Scientist: The target is the proteolytic domain of Lon protease from Endomicrobium trichonymphae: ENDVGVATGLAWTEVGGETLTIEVNKMGGKNSLVLTGKLGDVMKESAQAALTYVRSSSQKLKIDENMFSNTDFHVHVPEGAVPKDGPSAGIALATALASVCMNKPIKKKIAMTGEVTLRGRVLSIGGLKEKVLAAYREGITMILFPESNKKDLVDIPEDVIKKLQMIPVSHMDEVISLTIER

The starting minibinder is: MTEEERRSLREMAQNIYEFLVDLYGLSPEFQERLARAVEEYLEELRSPEEFSEFKKRIFRIARELKAEQERQ

Folding the sequences together gives this model.
């Protein structure tokens, strides 16, 4: 079943690519953001950028803007090998946060990778091949990845590419439109 | 392209359409214009690989429609 606040990110570590299940919940509070699991400064910055995007897009996404000042967010990112490529879970964090704020579930079997800016732009990542192979092994059927990484598709075996729907994205609006149920 | 694949692409296109209508607050006139564009380009798809370009076109058209709506 599709879940609210549960997104599948992709990481590239010293042991190869892996999927990351990112879980977000909200609760009554005073505008705090708590992260558990993978706690590096880069991940914390990515979560802040993702929240900023969602909060600044609240009118467009039909989210009550006043909700943020009365809400705490808890983001869980699985502990595991340290990612090599910095903030590539950004769009997954933003998608999970948006899902929780909109109270709309995220579709299953979609994985995503990309850095997110404060304004929702999707930036390039490293290790696309490794990430795609990991997603494929886990039964993912659709992968959202940065438009600027299209050049890296040549490194991925064609028999894998043909079994996946690879969708380049450049902005979180595109990501949300493809992943969050209405 | 199989019927199942076409059904899946149509579902995704519908989700994109509804999202953009809400995102931009399109009036009924502009909703109808976006819907026609979605249907036209969806009919042109020959394979799932072409969906990426379809998505880009629909997002571009929606932005242009929003800009036109704001000038009225």
């Amino acid at each position: 079943e599709n879940d609210v606040g549960v997104a599948t990110g992709l990481a590239w570590t010293e042991v190869g690519g892996e999927t990351l299940t990112i879980e977000v919940n909200k609760m009554g509070g005073k505008n705090s953001l708590v992260l558990t699991g993978k706690l590096g400064d880069v991940m914390k910055e990515s979560a802040q950028a993702a929240l900023t995007y969602v909060r600044s897009s609240s009118q467009k996404l039909k989210i009550d803007e006043n909700m943020f000042s009365n809400t705490d967010f808890h983001v869980h990112v699985p502990e595991g090998a340290v990612p090599k490529d910095g903030p590539s879970a950004g769009i997954a964090l933003a998608t999970a946060l948006a899902s929780v704020c909109m109270n709309k579930p995220i579709k299953k079997k979609i994985a995503m990778t990309g850095e997110v800016t404060l304004r929702g732009r999707v930036l390039s990542i490293g290790g696309l091949k490794e990430k795609v192979l990991a997603a494929y092994r886990e039964g993912i059927t659709m992968i959202l990845f940065p438009e600027s990484n299209k050049k890296d598709l040549v490194d991925i075996p064609e028999d894998v590419i043909k079994k996946l729907q690879m969708i380049p994205v450049s902005h979180m609006d595109e990501v949300i439109s493809l992943t969050i149920e209405r | 392209m199989t019927e199942e694949e076409r059904r899946s692409l149509r579902e995704m296109a519908q989700n994109i359409y509804e999202f953009l209508v809400d995102l931009y607050g399109l009036s009924p006139e502009f909703q109808e214009r976006l819907a026609r564009a979605v249907e036209e380009y969806l009919e042109e798809l020959r394979s799932p690989e072409e969906f990426s370009e379809f998505k880009k076109r629909i997002f571009r058209i929606a932005r242009e429609l929003k800009a036109e709506q704001e000038r009225q």

Where do they meet?

Colleague: Binder helix 1 lays M12 on Lon's M142, I16 on Lon's L178, and F19 and L23 on the target helices around K60 and D173. Helix 3 sets F51, K55 and F59 along Lon's I167 strand and D173–L178 helix. All structures and binding effects here are computed, not measured.

Scientist: What do F19M, F51M and S52K do together?

Colleague: Predicted affinity decreases sharply, and no reliable pose emerges. F19 packed against Lon's L61, D173, I176 and S177, F51 against its L178, and S52 against its P168. Losing aromatic rings may matter, but the substitutions cannot be separated.

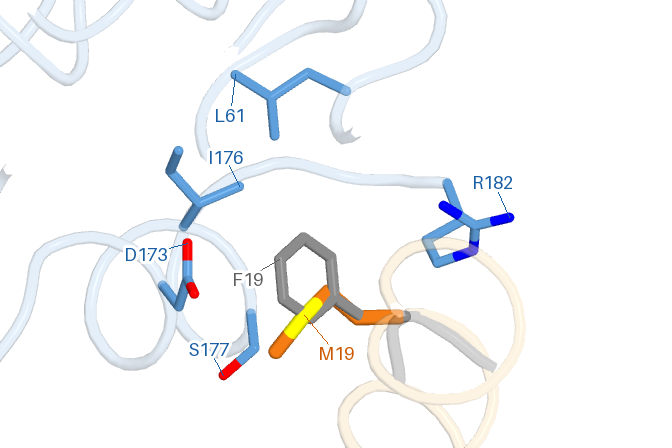
F19M overlaid on the parent's pose near Lon's L61, I176 and S177, with the old side chain gray, the new orange and target residues blue. Throughout, dashed lines are the polar contacts of just the one model drawn; the text goes by what most predictions agree on, which may be fewer bonds.

Scientist: And F51W alone?

Colleague: It ranks worse. The larger ring leaves Lon's L178 and only grazes its I167, while binder K56 loses its salt bridge to Lon's E147. Tryptophan may be too bulky here.

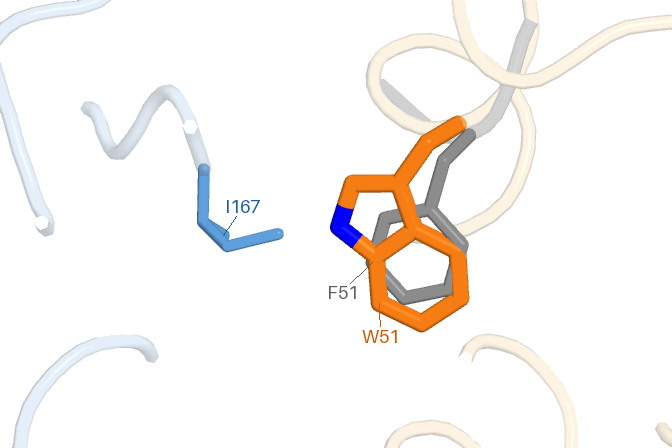
F51W beside Lon's I167, with the old binder overlaid on the new pose.

Scientist: What about K55F?

Colleague: It is predicted to strengthen binding greatly and enters the parent sequence. Lysine formed a salt bridge with Lon's E174 and a hydrogen bond to its P168 backbone. Phenylalanine instead packs against Lon's I167, E174 and L178, suggesting that covering this largely nonpolar patch outweighs pairing charges. Binder N15 also gains hydrogen bonds to the target backbone at S177, I180 and R182.

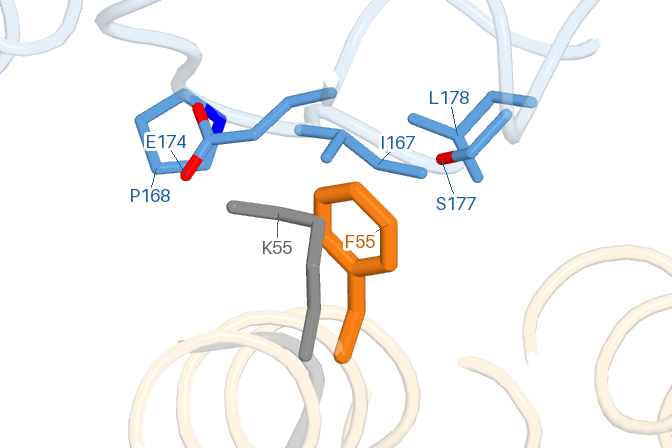
K55F among Lon's I167, E174 and L178.

Scientist: How does F55R with K56H fare?

Colleague: The calculation strongly disfavors it and cannot place the mutant with confidence. It gives up the new ring along with K56, which paired with Lon's E147 and E174. Mostly neutral histidine probably replaces that charge poorly.

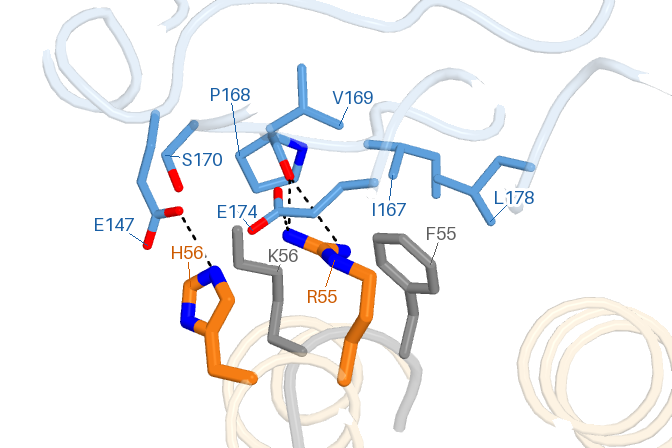
F55R and K56H near Lon's E147, I167 and E174.

Scientist: And L23Y, E49Q and F51L?

Colleague: That mutant ranks far worse, with an uncertain pose. L23 rested on Lon's K60 and D173, F51 lay on its I167, and E49 only brushed its K162. Reshaping the packed side chains may be the cost.

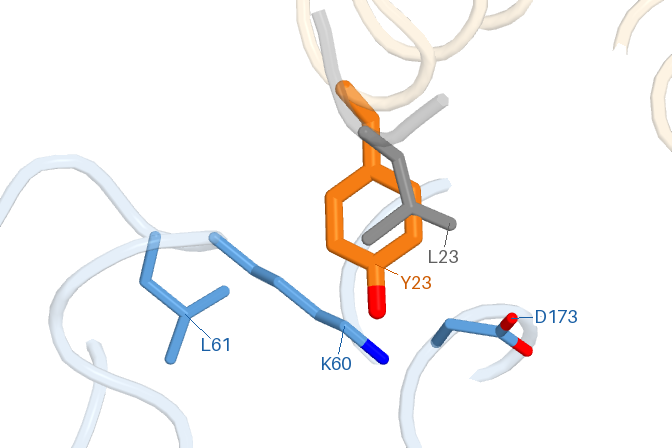
L23Y near Lon's K60, L61 and D173.

Scientist: What of M12I, E18L and F59N?

Colleague: They are expected to reduce affinity greatly, and no dependable pose results. M12 contacted Lon's M142, E18 skimmed its R182, and F59 covered its D173, E174 and S177. Small, polar asparagine probably covers less, though its effect is not isolated.

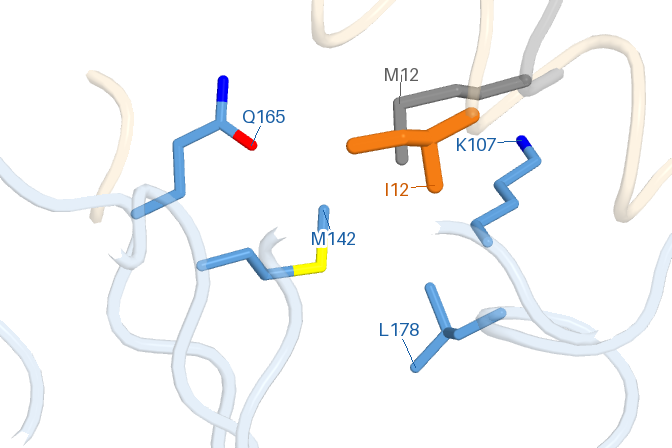
M12I near Lon's K107, M142 and L178.

Scientist: How about E18G, Y41H and S52A?

Colleague: Predicted affinity increases, and all three join the parent sequence. G18 hydrogen-bonds through its backbone to Lon's R182. A52 rests on Lon's I167 as serine did, and position 41, on binder helix 2, has no lasting target contact either way. No single substitution can take the credit.

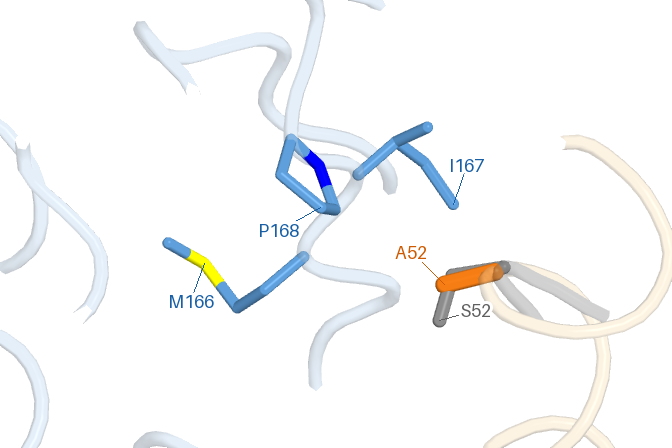
S52A beside Lon's M166, I167 and P168.

Scientist: What does F55E do?

Colleague: It is predicted to weaken binding severely, leaving no trustworthy pose. Glutamate removes the ring from Lon's I167 and L178 and would plausibly repel its E174.

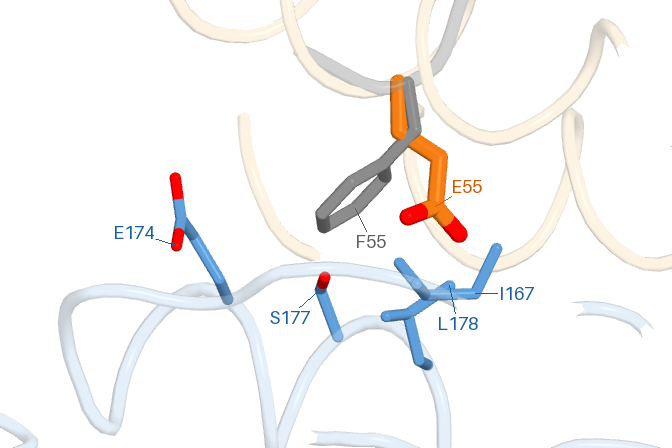
F55E overlaid on the parent's pose near Lon's I167, E174 and L178.

Scientist: And N15Y, F19H and L23Y, all on helix 1?

Colleague: They rank far worse. Y15 reaches Lon's K107 and still bonds to its I180 backbone, but loses the bonds to its S177 and R182. H19 leaves Lon's D173 and I176, lying against its S177 and R182. Y23 adds a hydrogen bond to Lon's D173, apparently too little compensation.

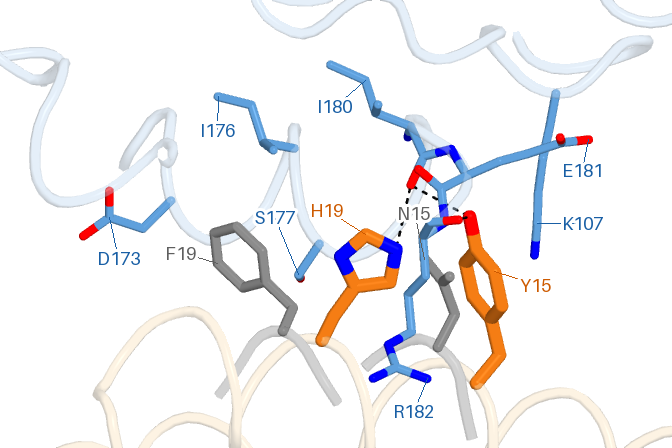
N15Y and F19H near Lon's K107, I176, S177 and R182.

Scientist: What about F55R alone?

Colleague: Predicted affinity decreases steeply. Arginine restores the lysine-like bonds to Lon's E174 and P168 backbone and touches its L178, but leaves its I167. Polar bonds again seem a poor trade for the ring.

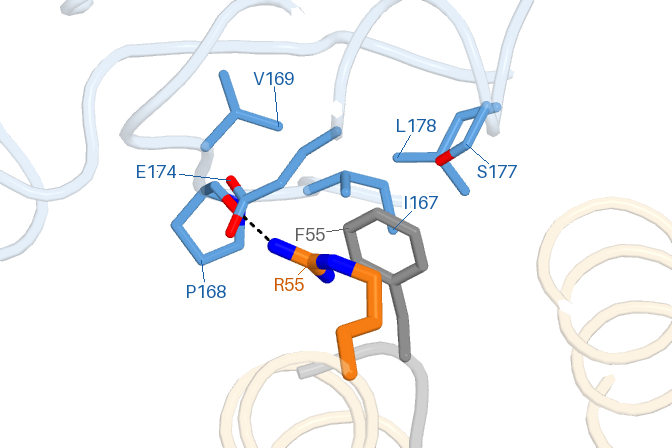
F55R among Lon's P168, E174 and L178.

Scientist: And M12L with A52S?

Colleague: The ranking is essentially unchanged, so the parent sequence stays. Residue 12 shifts from Lon's M142 to its K107, while residue 52 remains against its I167.

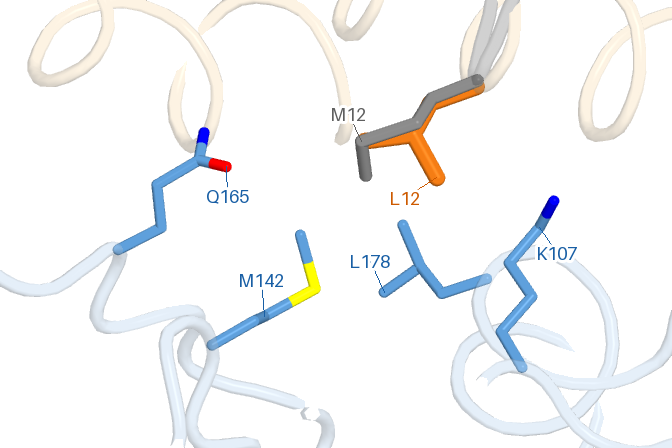
M12L near Lon's K107 and M142.

Scientist: How does G18E with F55R fare?

Colleague: It is heavily disfavored by the calculation, with no settled pose. G18 had bonded to Lon's R182, but F55R alone already produces a large drop.

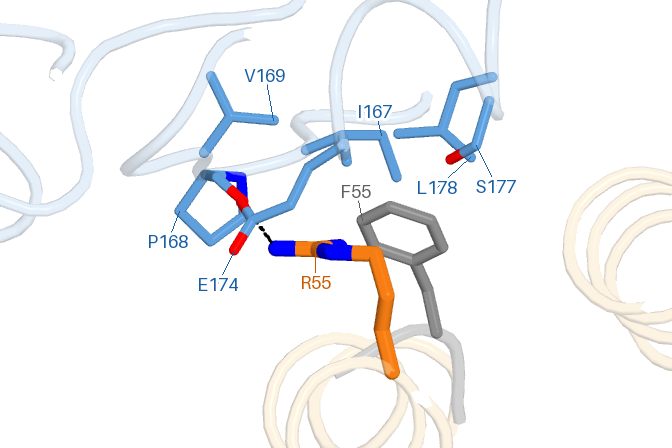
F55R near Lon's I167, E174 and L178.

Scientist: What does P48R do?

Colleague: Predicted affinity holds about level. Early in helix 3, either residue merely brushes Lon's Q165, so little seems at stake.

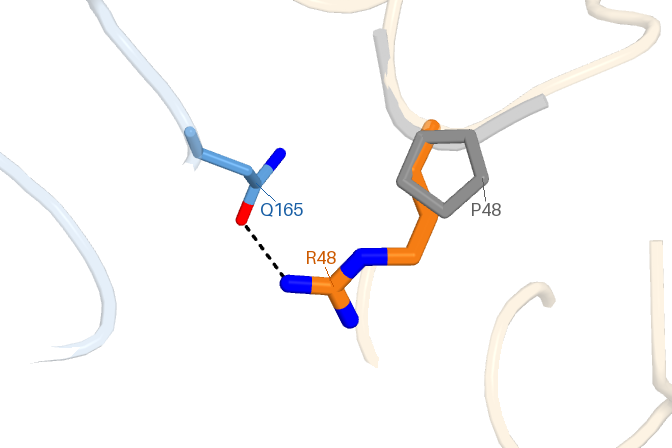
P48R beside Lon's Q165.

Scientist: And F55G?

Colleague: It ranks far worse. Packing against Lon's I167, E174 and L178 disappears. No charge is introduced, so losing the ring itself appears costly, although glycine may also loosen the helix.

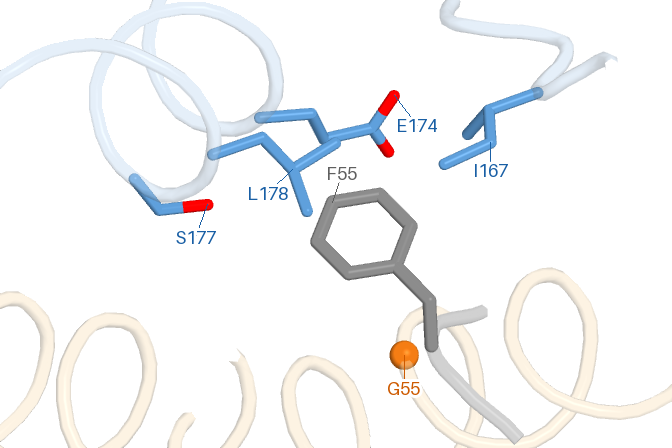
F55G near Lon's I167, E174 and L178.

Scientist: What about N15E?

Colleague: Predicted binding is about the same, and the substitution is not kept. A salt bridge to Lon's K107 replaces the hydrogen bonds to the target backbone, apparently an even exchange.

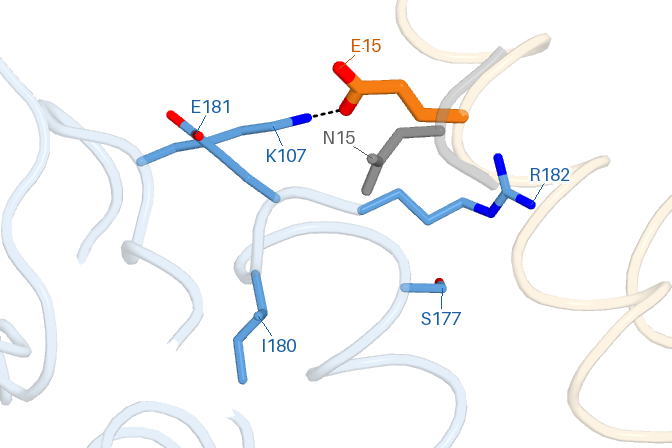
N15E near Lon's K107, S177 and R182.

Scientist: And G18P, F55L and F59K?

Colleague: They are expected to reduce affinity substantially, and the pose becomes unreliable. Proline can disrupt helix 1 where glycine bonded to Lon's R182, while the rings flanking Lon's E174 are removed. Leucine at 55 cannot be judged separately.

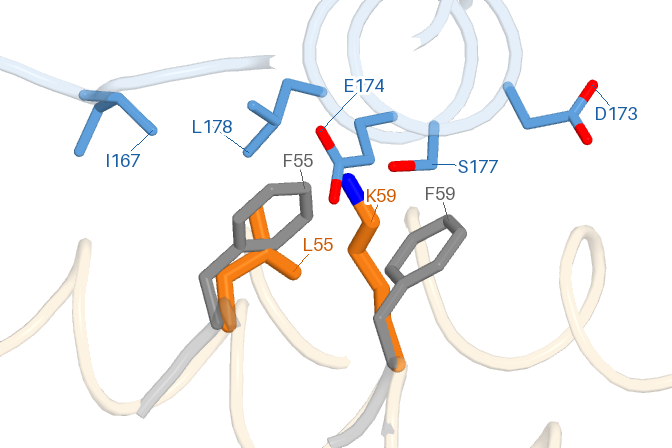
F59K and F55L overlaid on the parent's pose near Lon's I167, D173 and E174.

Scientist: What of N15R, E49I and K56Q?

Colleague: Predicted affinity decreases greatly. R15 bonds to Lon's L178 backbone but brings positive charge near its K107. Q56 loses the salt bridges to Lon's E147 and E174, and I49 loses a faint contact with its K162. Poorer charge matching is a plausible cause.

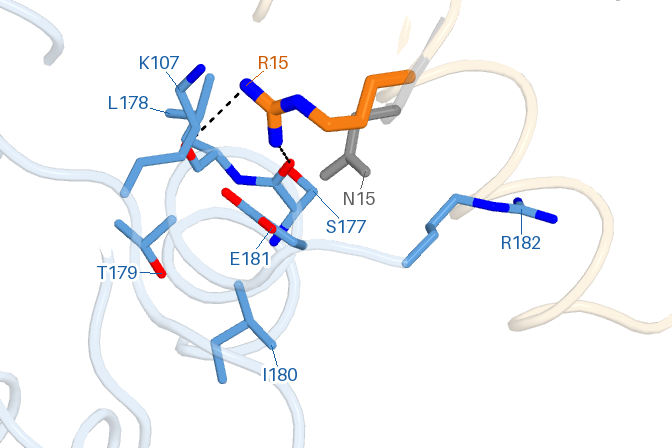
N15R near Lon's K107 and L178.

Scientist: How about M12L with Y24H?

Colleague: This mutant ranks better, and both substitutions are kept. L12 again moves from Lon's M142 to its K107, position 24 on helix 1 has no persistent target contact before or after, and G18 loses its bond to Lon's R182. These contacts do not explain the gain, and neither substitution appears alone.

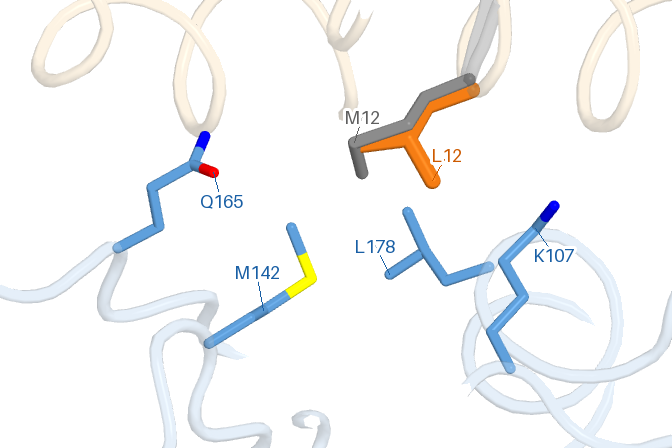
M12L near Lon's K107, M142 and L178.

Scientist: Which design is best overall?

Colleague: That one, which ranks far better than the start and carries M12L, E18G, Y24H, Y41H, S52A and K55F: MTEEERRSLRELAQNIYGFLVDLHGLSPEFQERLARAVEEHLEELRSPEEFAEFFKRIFRIARELKAEQERQ

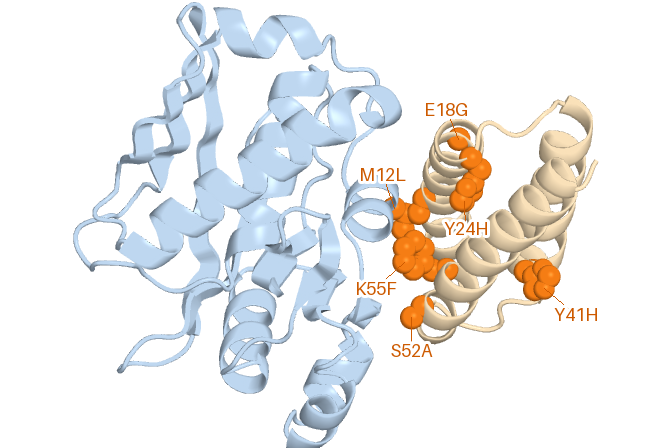
The final complex, with Lon pale blue, the binder pale orange and side chains that differ from the start as orange spheres.

Scientist: So what does this target want from a binder?

Colleague: Most clearly, the predictions favor phenylalanine at binder position 55, against Lon's I167, E174 and L178, over lysine, arginine, glutamate or glycine. At 51 they prefer phenylalanine to tryptophan. Position 15 accepts asparagine for bonding to the target backbone, or glutamate for pairing with Lon's K107.

Less certainly, because the evidence comes from combined substitutions, they favor keeping aromatic F19 and F59 and aliphatic L23 against the target helices, with positive K56 facing Lon's E147 and E174. They argue against replacing those rings with polar side chains, placing positive charge beside Lon's K107, or putting proline within helix 1.